# Side-chain chemistry at a nanobody interface with a PRC-barrel protein

This site on a PRC-barrel domain-containing protein from Bacillaceae poses a mixed chemical problem. Its strands expose aliphatic side chains, while the adjoining loops carry both acidic and basic groups. A binder has to cover the nonpolar surface without stranding those charges away from water or a partner.

Target sequence: MMISELQMKEIISVETGQRLGHLSDLEVDVERGRILALIVSAKGKMMGLFGKEEEIVIPWETIVTIGEDVILVKNVTKPVVYPEQKVE

Starting nanobody (VHH): EVQLVESGGGLVQPGGSLTLSCAASGFTSDIIMMAWYRQAPGKKRELVAGVFTGRPPEYMDSVKGRFTISRDNAKNSVYLQMNSLRAEDTAVYYCAAVGSKLLSPNPLYWGQGTLVTVSS

Structure prediction before any mutation:
Amino acid sequence: MMISELQMKEIISVETGQRLGHLSDLEVDVERGRILALIVSAKGKMMGLFGKEEEIVIPWETIVTIGEDVILVKNVTKPVVYPEQKVE
Amino acid sequence: EVQLVESGGGLVQPGGSLTLSCAASGFTSDIIMMAWYRQAPGKKRELVAGVFTGRPPEYMDSVKGRFTISRDNAKNSVYLQMNSLRAEDTAVYYCAAVGSKLLSPNPLYWGQGTLVTVSS
């Protein structure tokens, strides 16, 4: 699988069903040739309008399943993924 | 149109058993996740059990050993066998699914929910 194909996939938290976004970078162990984590920048669509945002770090071992258009991840503990949007 | 239809909820005494069922339709690609979530009044929705392509089933700690999730790929259906039910298991149970291909901006599909009440 090509890295460009991974970049096209939507990353989804299994615990919440929340869309985390798309792959923006990889943390790589170059000596061993292993991917350590997927990096998701919060500067996608609407959120990126506020300049640099915090990155979501998704350790490789938290990936549950990779589909054609989606990547399912678990145990991604981070603050709010989107700007304060409250459901009334 | 994608639809998830839950059934099997009801009123049961503590220590009793129920089987929840969920049938999925309208997916045009493989379903890579089917799972049960629950939401008790005043609480956040939480993952109870899930089936994922290529992985063993997963369970929340409080239901391990009591609940068993299983899937029928031919029917695109998932089942939750709930044994040794307790009052804290009282909640609305939701079926959810994710397809391998993204069919809309919202990749996670939810059912309407089925109420499980564990009471004397």

All structures are predicted, and each reported effect rests on a computed assessment of the interface, not a measurement. Numbering is sequential along each chain and follows no antibody scheme. Residues belong to the nanobody unless marked as the target's.

In the starting model, I32 and M33 of CDR1, F52 and R55 of CDR2, and V98 of CDR3 cover a strand-centered patch of target V14, V64, T65, V70 and L72. CDR3 continues past target E68 and D69 and returns over target R19, I12 and G17. Each round is compared with the baseline, the best design so far.

## CDR3 and the neighboring strand contacts

Round 1 introduces K101Y/L102N/P107Q/L108H, and predicted affinity falls. In the baseline, K101 and L102 lie against target E68 and D69, while P107 and L108 cover target I12, R19 and G17. The variant has no reliable placement, so its contacts are unknown. Making three nonpolar side chains polar while removing a positive charge plausibly costs both packing and electrostatic attraction.

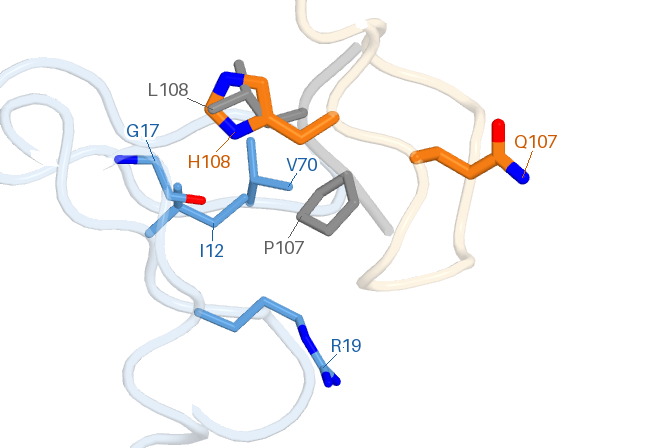
P107Q and L108H beside target I12, G17, R19 and V70, with old side chains gray, new ones orange and target residues blue. Dashes in these pictures mark polar contacts in a single prediction; a bond that most other predictions lack is treated as absent in the text.

With I32V/S100G in round 2, the modelled interaction gets weaker. I32 originally touches target T65, V70 and L72, and S100 hydrogen-bonds to the backbone of target E68 and D69. The new arrangement is uncertain, but valine has less reach, and glycine removes a hydroxyl and may loosen the loop.

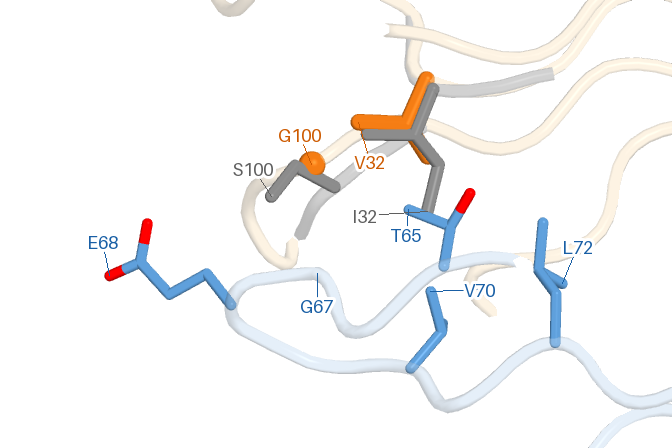
S100G and I32V with target T65, G67, E68, V70 and L72.

Round 3 tests K101N/L102H/N106Y/P107L, and computed binding goes down. N106 only grazes target R19, whereas the other three residues rest on target E68, D69, I12 and R19. No dependable pose emerges. The lost charge near the acidic loop or the lost rigidity of proline could contribute.

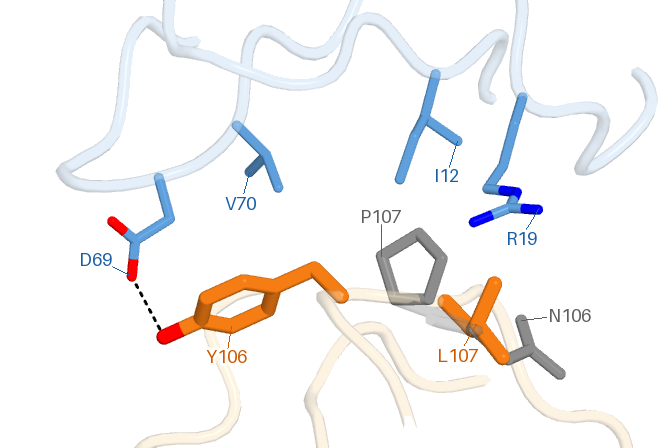
P107L and N106Y with target I12, R19, D69 and V70.

The round 4 variant, R55D/V98N/S100W/L108Y, is expected to be a much weaker binder. The original residues meet the target at V64 (through R55), at V70 and L72 (through V98), along the acidic loop (through S100) and at G17 (through L108). Their replacements cannot be located with confidence. Asparagine seems poorly suited to an aliphatic patch, and tryptophan may crowd the paired backbones.

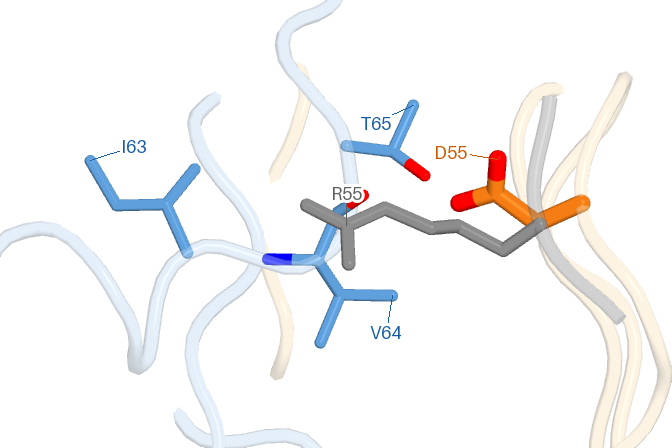
R55D, laid onto the earlier design's pose, with target I63, V64 and T65.

In round 5, I32K/R55V/G99F/K101V, predicted affinity falls sharply. Lysine takes a position that lies against target V70 and L72, where burying a charge would be costly, while the lysine beside target E68 disappears. G99 has only marginal contact with target V70. With the variant's orientation unresolved, misplaced charge is just one possible cause.

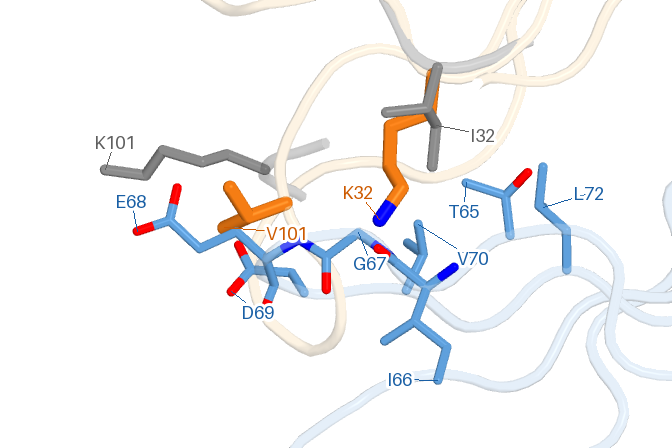
I32K and K101V, superposed on the earlier pose, with target residues T65 through V70 and L72.

Round 6 pairs I32L/V98Y, and the modelled interaction weakens. Both original residues sit against target V70 and L72, and the new contacts cannot be established. Since both replacements retain ample nonpolar surface, the result suggests that size and branching matter on this patch.

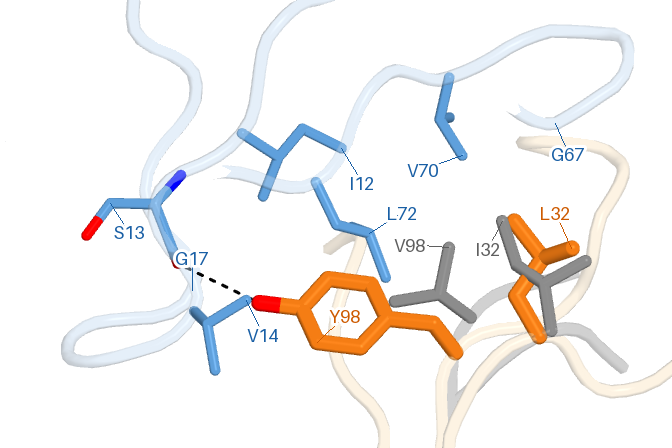
I32L and V98Y with target I12, V14, V70 and L72.

Round 7 makes K101R/N106D/P107A/L108F, and predicted affinity rises. Where K101 simply rests on target E68, R101 forms a salt bridge with it and also touches target D69. F108 keeps leucine's contact with target G17 and extends over target I12 and V14. A107 retains target I12 but releases target R19, which D106, like its predecessor, hardly meets. Elsewhere, L102 reaches target E10, and S104 gains a backbone hydrogen bond with target R19.

Charge pairing and broader nonpolar coverage are plausible sources of the gain, although no change is isolated. All four are carried into the new baseline.

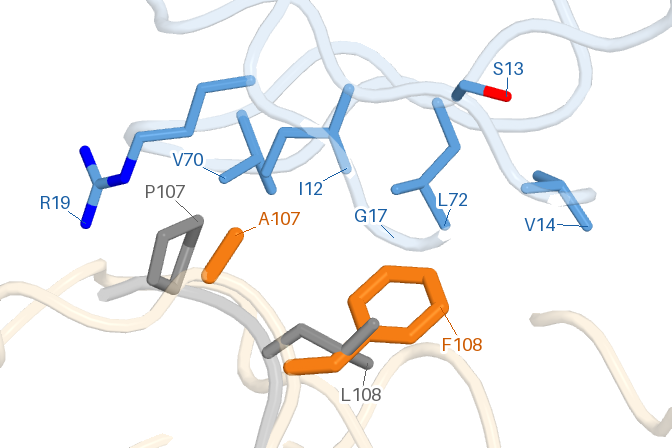
L108F and P107A with target I12, V14, G17 and R19.

## The target's acidic loop and its flanks

For E58R/S100R in round 8, computed binding goes down steeply. Baseline E58 forms a salt bridge with target K74, so its reversal would bring like charges together. Arginine at 100 might seem to suit target E68 and D69, but serine engages their backbone, where room may be limited. The variant yields no trustworthy pose to distinguish these explanations.

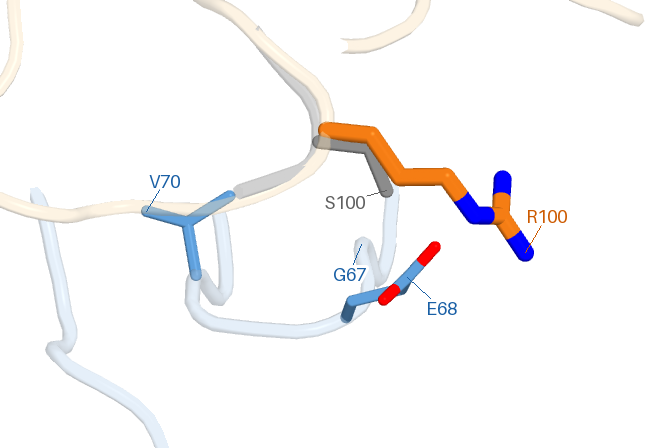
S100R, overlaid on the earlier pose, with target G67, E68 and V70.

Round 9 combines I32Y/F52H/S100R/L102Y, and the modelled interaction gets far weaker. In the baseline, I32 covers target T65 and L72, F52 covers target V14 and V64, and L102 fits against target E10, D69 and V70. The new geometry is undetermined. Added bulk at 32, 100 and 102, with a more polar ring at 52, may disrupt several close fits at once.

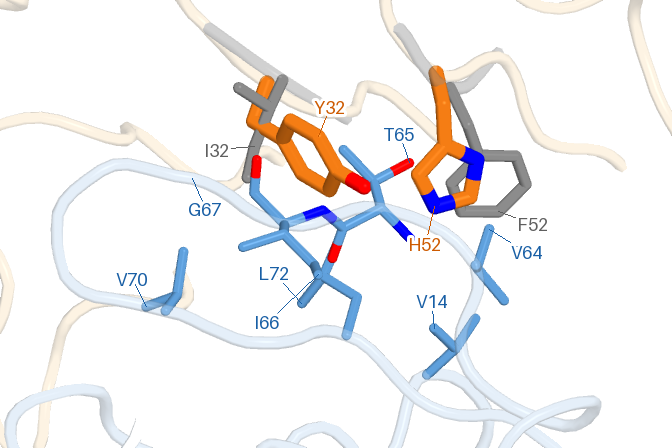
I32Y and F52H, set on the earlier pose, with target V14, V64, T65, V70 and L72.

R55Y/S100W/L102Y/F108H, in round 10, is expected to give a far weaker binder. Baseline R55 hydrogen-bonds to the backbone of target I63 and V64, a role tyrosine may not reproduce. Large rings also replace both residues bonded to the acidic loop, and histidine offers target I12 and V14 a more polar partner. These remain inferred liabilities because the variant is not placed reliably.

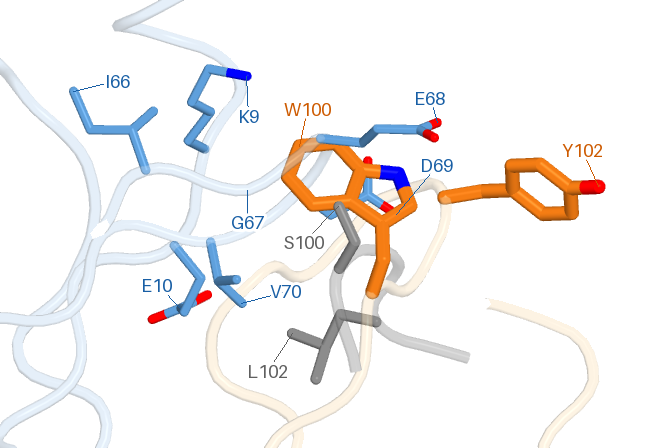
S100W and L102Y, laid onto the earlier pose, with target E10, G67, E68, D69 and V70.

## The nonpolar surface and its charged edges

Round 11 introduces R55G/G99T/S104D/F108S, and predicted affinity falls by a wide margin. The changes remove the arginine that meets target I63 and V64 and the ring covering target I12, V14 and G17. They also alter residues near target V70 and R19. Lost packing is a reasonable explanation, though no convincing complex is available to check it.

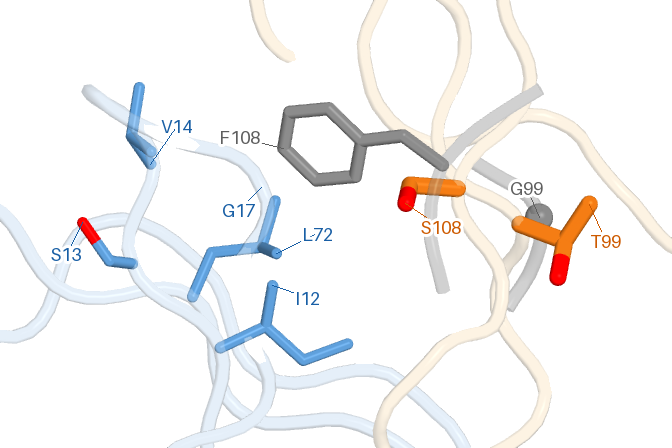
F108S and G99T, superposed on the earlier pose, with target I12, S13, V14, G17 and L72.

With I32Q/R101N in round 12, computed binding drops greatly. A polar amide replaces the hydrocarbon against target T65 and L72, and a short neutral residue replaces the salt-bridge partner of target E68. Either could matter, and where the new side chains settle is unclear.

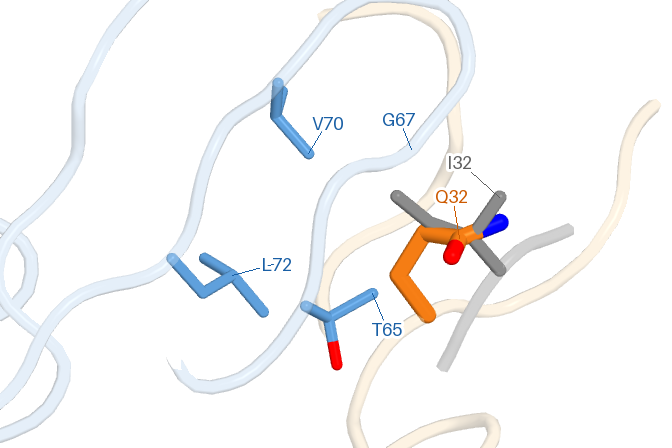
I32Q with target T65, G67, V70 and L72.

Round 13, S104D/D106Y, leaves predicted affinity about the same. Position 104 trades a backbone hydrogen bond with target R19 for a salt bridge, while Y106 remains as peripheral to that arginine as D106. An ion pair at the rim may gain little over hydration. Neither change is kept.

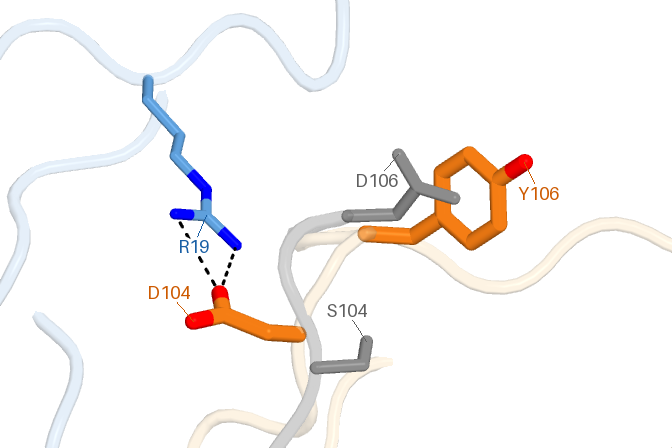
S104D and D106Y with target R19.

After F52Y/R101T in round 14, the modelled interaction is essentially unchanged. Y52 preserves the aromatic contact with target V14 and V64, and M33 now touches target V14 as well. T101 still lies against target E68 and D69 but forms no salt bridge. Unless the two changes offset each other, that bridge is dispensable, which points toward I32Q as the larger problem in round 12. The baseline stays as it is.

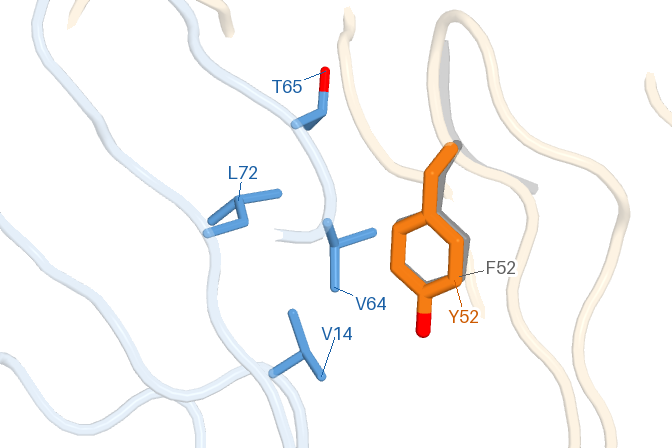
F52Y with target V14, V64, T65 and L72.

The round 15 design, I32H/L102R, is expected to bind much more weakly. It replaces the aliphatic contacts with target T65 and L72 and with target E10, D69 and V70, and its own binding mode is uncertain. Any attraction between arginine and the nearby acids appears insufficient to compensate for the altered packing.

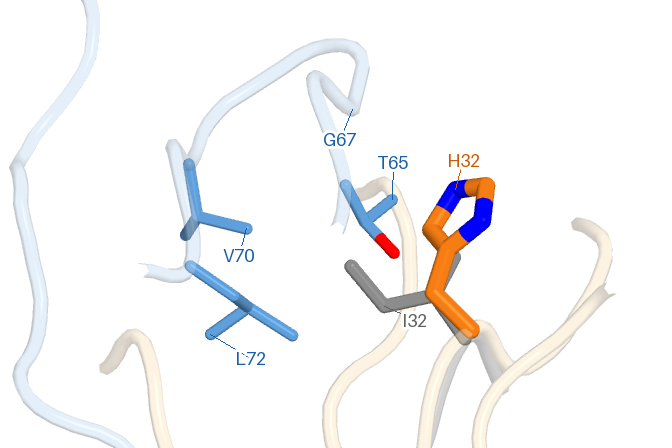
I32H with target T65, G67, V70 and L72.

## Backbone contacts of CDR2 and CDR3

Round 16 tests R55K/S100D, and computed binding holds roughly level. K55 stays against target V64 without arginine's hydrogen bonds, and T53 loses its backbone bond to target T65. D100 lies against target G67 and E68 and still hydrogen-bonds to the backbone of target E68 and D69, despite the nearby like charge. Compact size and hydrogen bonding may therefore matter more than charge at 100. The pair is not carried forward.

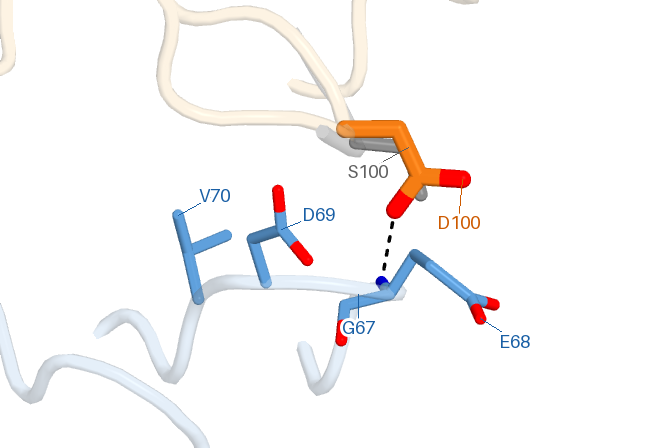
S100D with target G67, E68, D69 and V70.

In round 17, G99L/P105E, the modelled interaction gets stronger. The local contacts do not explain this: L99 only skims target V70, as glycine does, and E105 retains the backbone hydrogen bond with target R19. Elsewhere, R101 gains a salt bridge with target D69, and S104 loses its bond to target R19. Replacing glycine and proline may shift the preferred shape of CDR3. Both changes join the baseline.

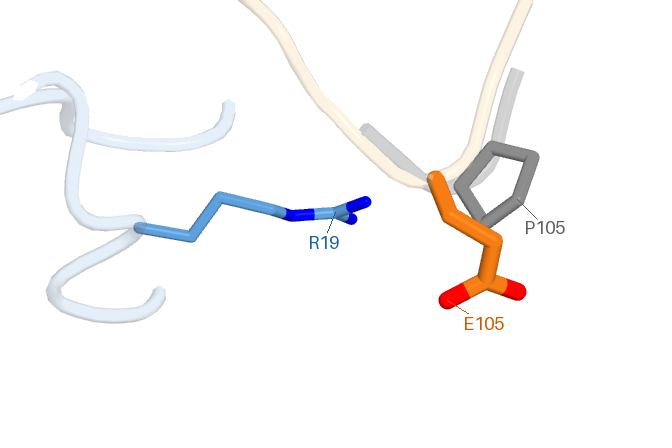
P105E with target R19.

Round 18 applies F52P/T53V/R55G/S100D, and predicted affinity falls steeply. P52 touches target V64 and T65 but gives up target V14, V53 loses the backbone bond to target T65, and G55 has no persistent contact in place of arginine's with target V64. D100 bonds to the backbone of target E68, D69 and V70, yet R101 disengages from the acidic loop. New contacts from I32 to target V70 and from M33 to target V14 do not make up the loss. Because S100D is tolerated in round 16, the CDR2 changes are the likelier cause, although the backgrounds differ.

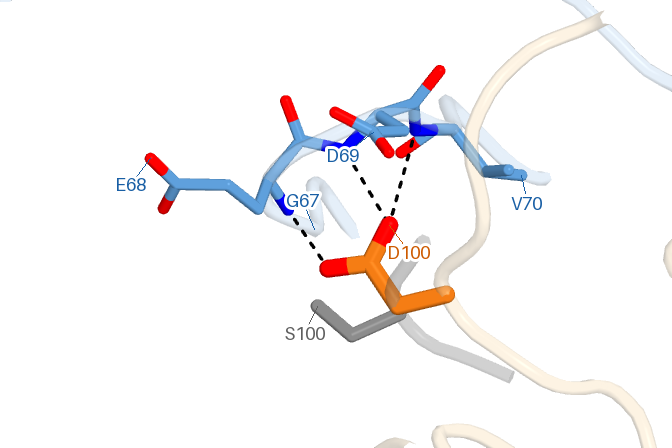
S100D beside target G67, E68, D69 and V70.

## The assembled interface

The best design is the round 17 baseline, which carries G99L/K101R/P105E/N106D/P107A/L108F. It is expected to be a far stronger binder than the starting nanobody, and its interface is predicted with moderate confidence.

Final sequence: EVQLVESGGGLVQPGGSLTLSCAASGFTSDIIMMAWYRQAPGKKRELVAGVFTGRPPEYMDSVKGRFTISRDNAKNSVYLQMNSLRAEDTAVYYCAAVLSRLLSEDAFYWGQGTLVTVSS

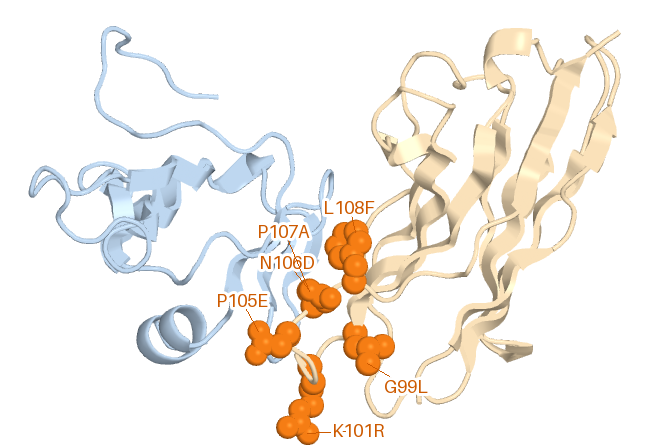
The whole final complex, with the target pale blue, the nanobody pale orange and side chains that differ from the start as orange spheres.

The predictions favor closely fitted nonpolar residues over the target's strands: I32, M33 and V98 on target L72, phenylalanine or tyrosine at 52 on target V14 and V64, and F108 across target I12, V14 and G17. Around this center, framework Y37 bonds to the backbone of target V14, T53 bonds to target T65, and E58 pairs with target K74. Arginine or lysine at 55 supplies a long side chain against target V64.

At the acidic loop, they favor a compact hydrogen-bonding residue at 100 and leucine at 102. Arginine at 101 provides charge pairing, though threonine is tolerated alongside F52Y. L99 and E105 are favored as a pair, and positions 104 to 106, near target R19, appear comparatively permissive.

The predictions disfavor variants that replace I32 or L102, put bulky residues at 100, make 108 more polar, reverse the charge at 58 or strip down the CDR2 side chains. Because every round combines changes, each of these preferences is an inference. Together they suggest preserving the nonpolar fit and backbone pairing before adding complementary charges.